# Fitting a nanobody to a DUF424 family protein

How can a binder cover a surface where oily and charged side chains lie close together? The site on this DUF424 family protein, from a Candidatus Bathyarchaeota archaeon, spans strands, a helix and loops, and mixes aromatic rings and isoleucines with lysines and acidic residues. A nanobody must bury the nonpolar parts without stranding the polar ones. All structures and outcomes here are computed estimates, not measurements.

Target sequence: MLNNVKTEDKEQAEICIKEWKIGVELIVAICDSELLGRKFSEGKLTIDIKDSFYGNTKASLKYGLERLKKATIANIVGEKIVGAAINEGLILRESVIFINGIPHAQVIR

Starting nanobody: QVQLVESGGRLVQTGGSLRLSCAASGDTLSLDIMGWFRQAPGKEREFVAAISRDGTYTYYADSVAGRFTISRDNAKNTVALQMNSLKPEDTAIYYCAAARSVDSGEDSAYWGQGTQVTVSS

Predicted structure:
Amino acid sequence: MLNNVKTEDKEQAEICIKEWKIGVELIVAICDSELLGRKFSEGKLTIDIKDSFYGNTKASLKYGLERLKKATIANIVGEKIVGAAINEGLILRESVIFINGIPHAQVIR
Amino acid sequence: QVQLVESGGRLVQTGGSLRLSCAASGDTLSLDIMGWFRQAPGKEREFVAAISRDGTYTYYADSVAGRFTISRDNAKNTVALQMNSLKPEDTAIYYCAAARSVDSGEDSAYWGQGTQVTVSS
């Protein structure tokens, strides 16, 4: 089912997502879709948004938020996913760092 | 399939350091996230640390952040846990774990048999 995204979800393909499960831990990596494959640096801080970690499975922002709610460990990057996660109360604004204007957050529950 | 073998667990004093190692063998090409979990007597197994395939992303439980460092050597198919500033509450059996990519959607984690770490007062 994850590989058969509905037409509406494809047209709203706003994020890329990849997941891993180890025991009870669900690890989720999400980026805004337009950021995939890009690298940003500011001073000593660098973020490299690789498809090997953030995946190339595209999905809606709504789907990403649903998976983020279930994650016990998450890594998210981009204005869309980070902003939505803050609005949903899934991450704290204080946990967000910016690299060249791009927001990034790591969550461990 | 895949075998994970931990080593390095022993008795150390509070404030001491210890390095654990985990060697992976078998069908290791598809291993992705690797990590460490621990289980103290009478407690549930808990997450300690994890590391991505290329080593770029690391994750630590709050209880060990700043004291433990996870690292990975893909040429040797090993993952290590450097444990500094050890406390009695770090006493546990430490298990190595590894997951394949999630394309299948299955819980495809592999576990080692564990190595005992004991931190004395």

Numbering runs sequentially along each chain, not by an antibody scheme. Every replacement is in the nanobody, and each mutant is compared with the template, the best design so far.

## 1. Ser101→Gly

Does Ser101→Gly give stronger binding than the starting template?

Prediction: Yes, binding strengthens, and this mutant becomes the template. In CDR3, serine only grazes target Lys18 and Trp20, and glycine brushes these and Glu19. Such light contacts explain little, but losing the side chain may let the loop settle against the strand. Elsewhere, binder Tyr59 trades target Phe53 for Ile108, and binder Tyr57 loses a hydrogen bond to the target's Asp48 backbone.

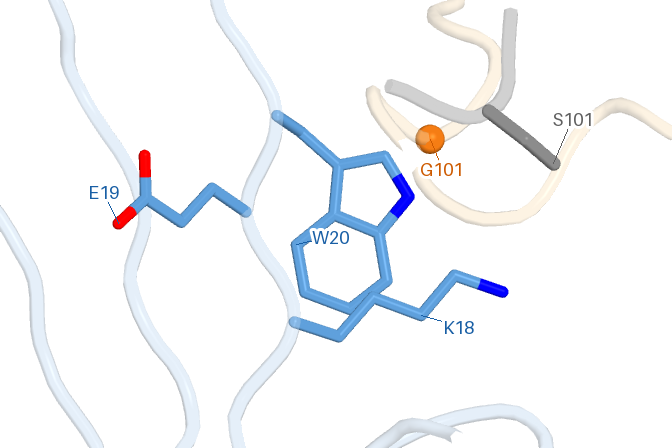
Ser101→Gly beside target Lys18, Glu19 and Trp20, with the old side chain gray, the new one orange and target residues blue. In every panel, a dashed line is a polar contact in that particular model; some don't hold up in repeat predictions, and the text doesn't count them.

## 2. Ile33→Leu + Tyr57→Phe

Does Ile33→Leu + Tyr57→Phe retain, exceed or fall short of the template's binding?

Prediction: It falls short. In CDR1, leucine keeps target Trp20 but exchanges Ile22 for Ile27. In CDR2, phenylalanine still lies against target Phe53, Tyr54 and Asn75 and adds Ile47 and His104, but cannot hydrogen-bond to Tyr54. Binder Asp32 also loses its hydrogen bond to Trp20. The added packing apparently does not repay these polar losses.

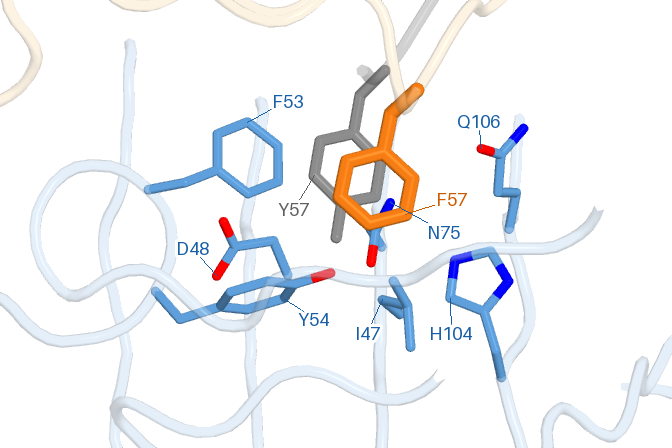
Tyr57→Phe among target Ile47, Phe53, Tyr54, Asn75 and His104.

## 3. Ser104→Glu + Ala109→Ser

Does Ser104→Glu + Ala109→Ser hurt or help binding?

Prediction: It helps, and both CDR3 replacements enter the template. Position 104 has no lasting target contact before or after. Ala109 rests on target Ile22, whereas serine lightly skims Lys21, Ile22 and Gly23. These contacts do not explain the gain, and neither replacement can take the credit alone.

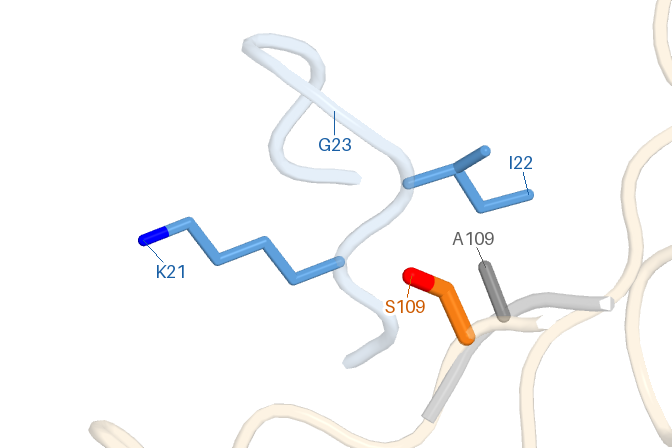
Ala109→Ser next to target Lys21, Ile22 and Gly23.

## 4. Asp32→Asn + Glu104→Ser

Does Asp32→Asn + Glu104→Ser make for stronger binding?

Prediction: No, binding weakens greatly. In CDR1, Asp32 forms a salt bridge with target Lys18 and a hydrogen bond with Trp20. Neutral asparagine loses both, though it stays against Trp20 and bonds to the backbone of target Ser52. Position 104 still has no stable contact, so the lost charge pair is the likelier cause, although the replacements are not separated.

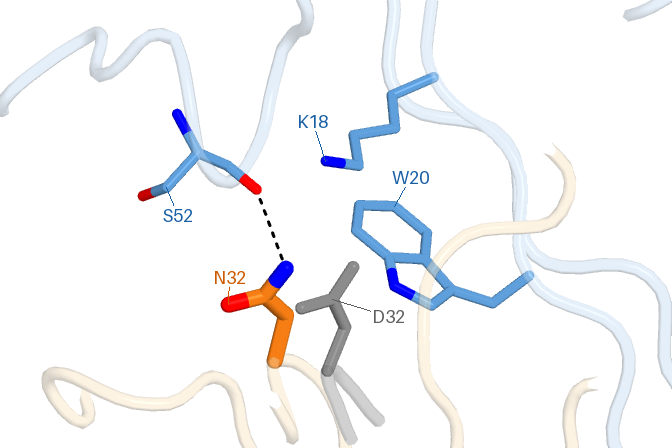
Asp32→Asn with target Lys18, Trp20 and Ser52.

## 5. Asp32→Glu

Does Asp32→Glu match, beat or trail the template?

Prediction: It trails in binding. Glutamate keeps the salt bridge to target Lys18 and both the hydrogen bond and packing with Trp20. Its extra length may shift the fit: binder Tyr57, Tyr59 and Ala99 lose contact with target Asn75, Ile108 and Trp20, respectively. Tyr57 does regain the target's Asp48 backbone, and Tyr59 reaches Ile27.

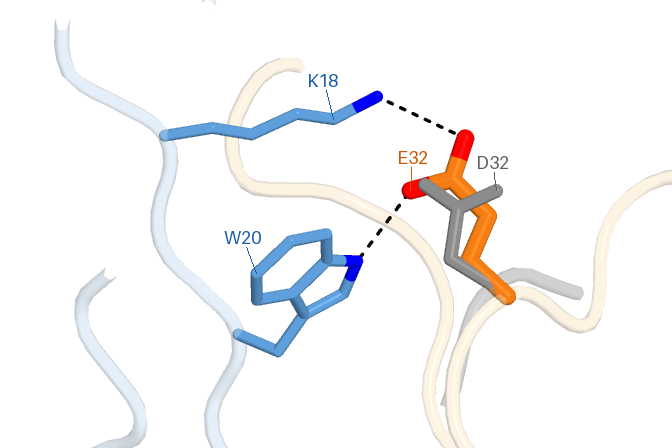
Asp32→Glu beside target Lys18 and Trp20.

## 6. Asp32→Pro + Asp54→Ser

Is binding helped or hurt by Asp32→Pro + Asp54→Ser?

Prediction: It is badly hurt. Proline still touches target Trp20 but forms neither the hydrogen bond to it nor the Lys18 salt bridge. In CDR2, serine gives up the salt bridge from Asp54 to target Lys50 and finds no regular partner. Leaving both lysines unpaired probably outweighs new contacts elsewhere, though each replacement's share is unknown.

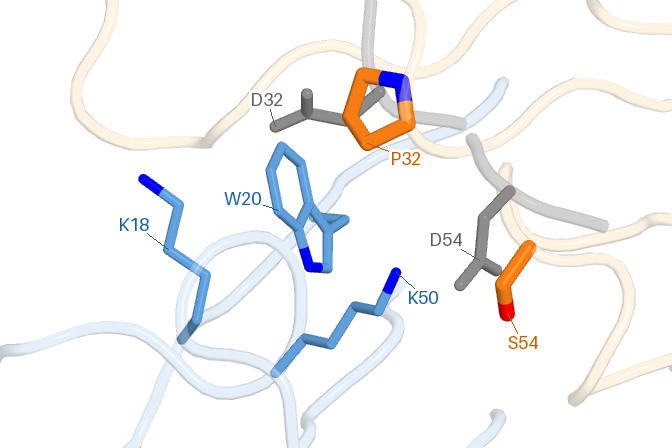
Asp32→Pro + Asp54→Ser with target Lys18, Trp20 and Lys50.

## 7. Tyr57→Phe

Does Tyr57→Phe alone strengthen binding?

Prediction: No, binding weakens. The ring keeps its contacts with target Phe53, Tyr54 and Asn75, but the hydrogen bond to Tyr54 disappears. Since only a hydroxyl is removed, that group appears to be useful in this partly polar patch.

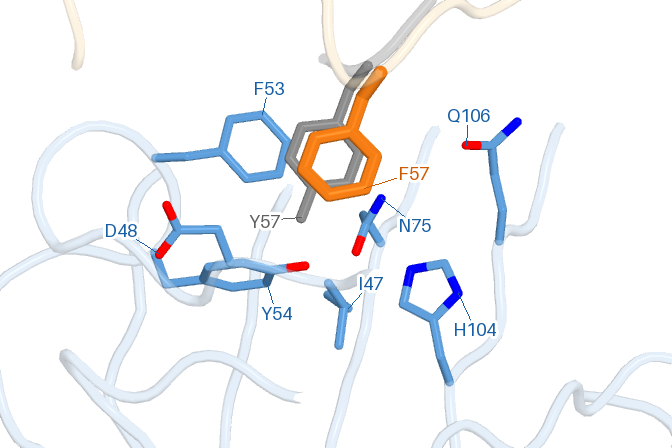
Tyr57→Phe near target Phe53, Tyr54 and Asn75.

## 8. Ser109→Met

Does Ser109→Met keep, surpass or fall below the template's binding?

Prediction: It falls far below. Serine's light touch on target Lys21, Ile22 and Gly23 gives way to methionine pressing on Ile22. That hydrophobic pairing looks attractive, but a long side chain may crowd a spot already shared by binder Phe37, Ala99 and Trp111.

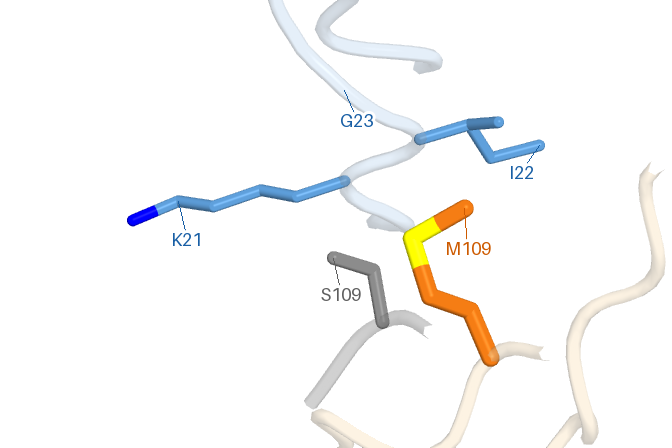
Ser109→Met beside target Lys21, Ile22 and Gly23.

## 9. Arg100→Lys + Ser109→Ile

Does Arg100→Lys + Ser109→Ile harm or aid binding?

Prediction: It harms binding severely. In CDR3, Arg100 grazes target Glu19 and Trp20, while lysine keeps the charge but brushes only Trp20. Isoleucine, like methionine, sits against target Ile22 in place of serine's lighter contacts. The result fits a dislike of bulk at 109, although the lysine may contribute.

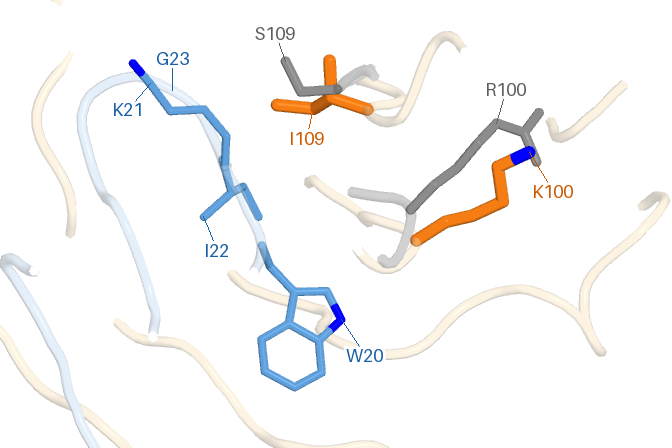
Arg100→Lys + Ser109→Ile along target Trp20, Lys21, Ile22 and Gly23.

## 10. Tyr57→Asp

Does Tyr57→Asp bring about tighter binding?

Prediction: No, binding is much weaker. Aspartate touches target Phe53 and hydrogen-bonds to Asn75, but loses both the packing and the hydrogen bond with Tyr54. Binder Tyr59 also slips off target Ile108. A short, charged group is probably a poor cover for this aromatic surface.

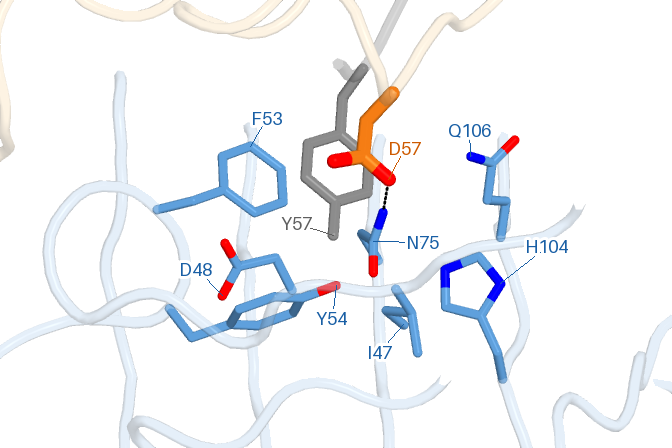
Tyr57→Asp facing target Phe53, Tyr54 and Asn75.

## 11. Gly101→Met

Does Gly101→Met retain, exceed or fall short of the template's binding?

Prediction: It falls far short. Glycine skims target Lys18, Glu19 and Trp20, whereas methionine leans on Lys18 alone, and binder Ala99 loses Trp20. The large side chain may hold CDR3 away from the strand.

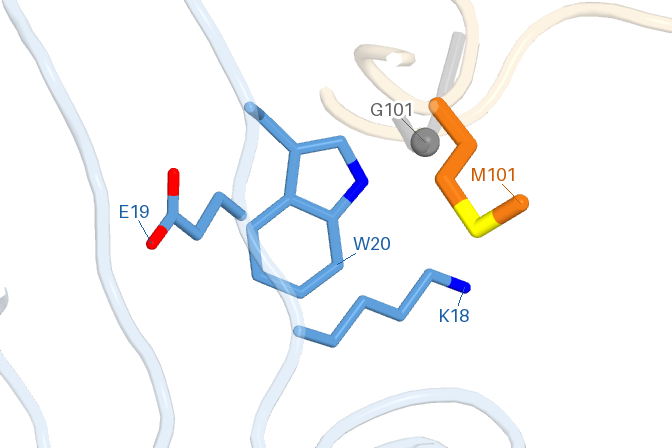
Gly101→Met against target Lys18, Glu19 and Trp20.

## 12. Asp32→Leu + Tyr57→Gln

Does Asp32→Leu + Tyr57→Gln help or hurt binding?

Prediction: It hurts greatly. The modelled placement is too uncertain for new contacts to be described. Chemically, leucine cannot reproduce aspartate's polar bonds to target Lys18 and Trp20, and glutamine has no ring to lay against Phe53 and Tyr54. Either loss, or both, could be responsible.

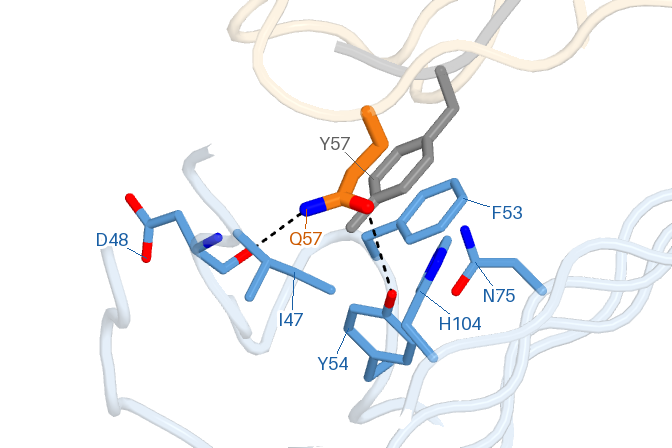
Tyr57→Gln with target Phe53, Tyr54 and Asn75.

## 13. Tyr57→Asn + Glu104→Ser

Does binding grow stronger with Tyr57→Asn + Glu104→Ser?

Prediction: No, it weakens. Asparagine keeps only target Phe53, giving up Tyr54 and Asn75, while binder Tyr59 trades target Ile108 for Phe53. Neither residue at 104 holds a target contact. The missing tyrosine is the more plausible cause, but an effect of 104 cannot be excluded.

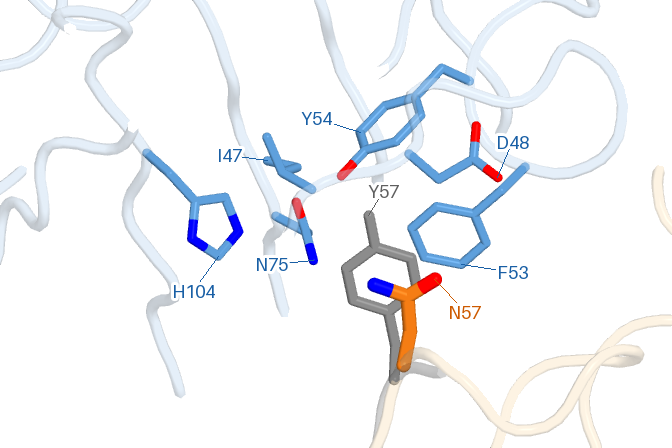
Tyr57→Asn near target Phe53, Tyr54 and Asn75.

## 14. Gly101→Asn

Does Gly101→Asn equal, outdo or lag behind the template?

Prediction: It lags in binding. Asparagine rests on target Lys18 in place of glycine's glancing contacts with Lys18, Glu19 and Trp20. Elsewhere, binder Tyr57 bonds to the target's Asp48 backbone, and Tyr59 swaps Ile108 for Ile27. Serine, asparagine and methionine all fare worse than glycine, suggesting little room here or a need for glycine's backbone freedom.

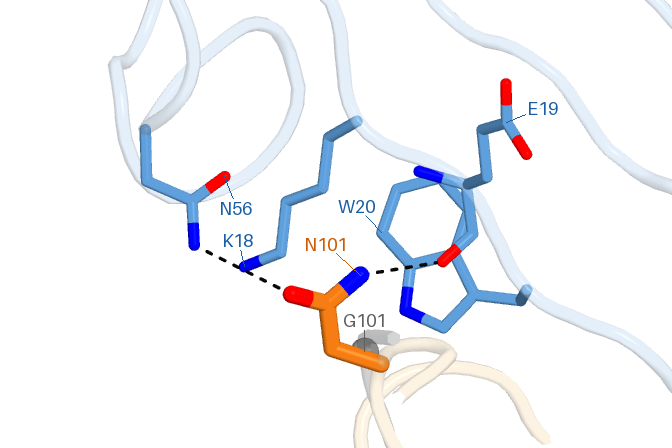
Gly101→Asn beside target Lys18, Glu19, Trp20 and Asn56.

## 15. Asp32→Glu + Tyr59→Phe

Is Asp32→Glu + Tyr59→Phe a help or a hindrance to binding?

Prediction: It helps, and the pair joins the template. Glutamate preserves the bonds to target Lys18 and Trp20. In CDR2, Phe59 loses tyrosine's hydrogen bond to target Asn75 and its contact with Ile108, but gains Phe53 while still touching Ile73, Asn75 and Gln106.

Nearby, binder Thr56 now hydrogen-bonds to target Lys50. Binder Tyr57 leaves Asn75 and exchanges its bond to Tyr54 for bonds to the target backbone at Asp48 and Lys50. Because Asp32→Glu alone is unfavorable on the same template, Phe59 makes the difference, perhaps by letting CDR2 reseat. Whether it needs Glu32 is untested.

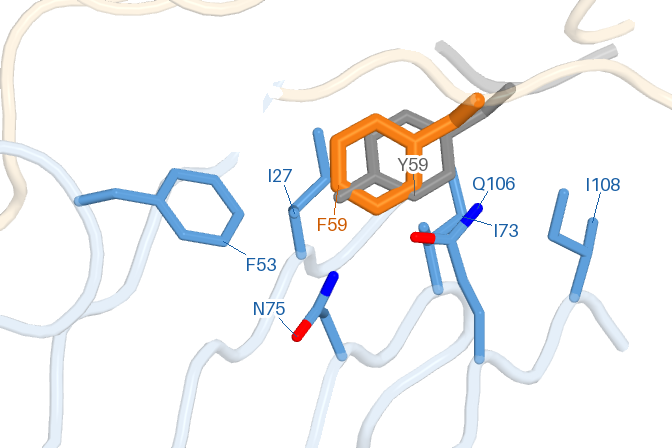
Tyr59→Phe among target Phe53, Ile73, Asn75, Gln106 and Ile108.

## 16. Tyr57→Asp + Ser109→Pro

Does Tyr57→Asp + Ser109→Pro lead to stronger binding?

Prediction: No, binding weakens. Aspartate keeps target Phe53 and bonds to Asn75, but loses Tyr54 and the backbone bonds at Asp48 and Lys50. Proline rests on target Ile22, as serine does in this template. Binder Glu104 gains a salt bridge to target Lys18, and Ile33 reaches Phe53, apparently without making up for the tyrosine. Proline's own effect is unresolved.

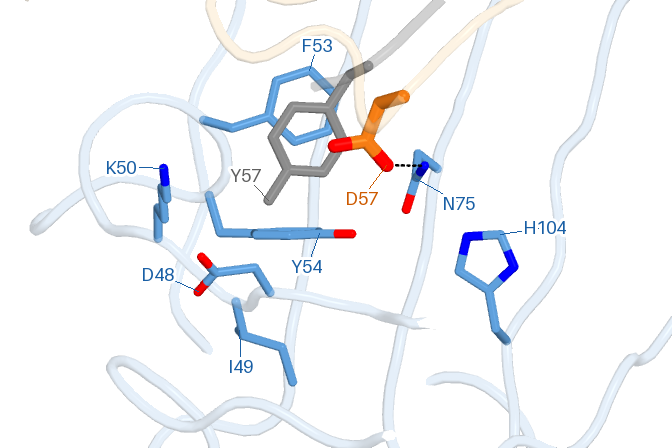
Tyr57→Asp with target Asp48, Lys50, Phe53, Tyr54 and Asn75.

## The best design

Mutant 15 is the overall best, carrying Asp32→Glu + Tyr59→Phe + Ser101→Gly + Ser104→Glu + Ala109→Ser. It is predicted to bind far better than the start, and its interface is modelled with confidence.

Final nanobody: QVQLVESGGRLVQTGGSLRLSCAASGDTLSLEIMGWFRQAPGKEREFVAAISRDGTYTFYADSVAGRFTISRDNAKNTVALQMNSLKPEDTAIYYCAAARGVDEGEDSSYWGQGTQVTVSS

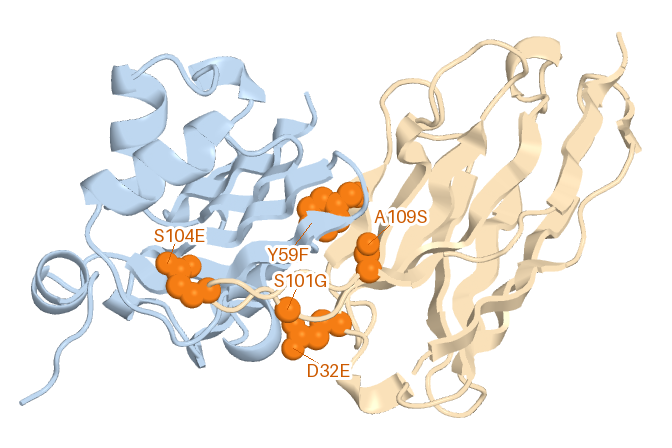
The whole final complex, with the target pale blue, the nanobody pale orange and side chains that differ from the start as orange spheres.

## What does this target want from a binder?

The predictions favor acidic partners for the target's lysines: binder position 32 for Lys18 and Asp54 for Lys50. Aspartate does better at 32 alongside Tyr59, while the best design pairs glutamate with Phe59. Every mutant lacking an acid at 32 is predicted to bind far worse, though each carries a second replacement.

In CDR2, they favor aromatic rings over target Phe53 and its neighbors. Position 57 prefers tyrosine, which offers both a ring and a hydrogen-bonding group, while phenylalanine suits 59 in the Glu32 background. Binder Ile33, Phe37, Phe47, Ala99, Val102 and Trp111 supply nonpolar cover across target Trp20, Ile22 and Ile73, but their preferences are largely untested.

In CDR3, they favor glycine at 101 and a small residue such as serine at 109, with the role of Glu104 unclear. They argue against removing the paired acids, replacing Tyr57, or adding bulk at 101 or 109, even where a larger side chain offers a new contact.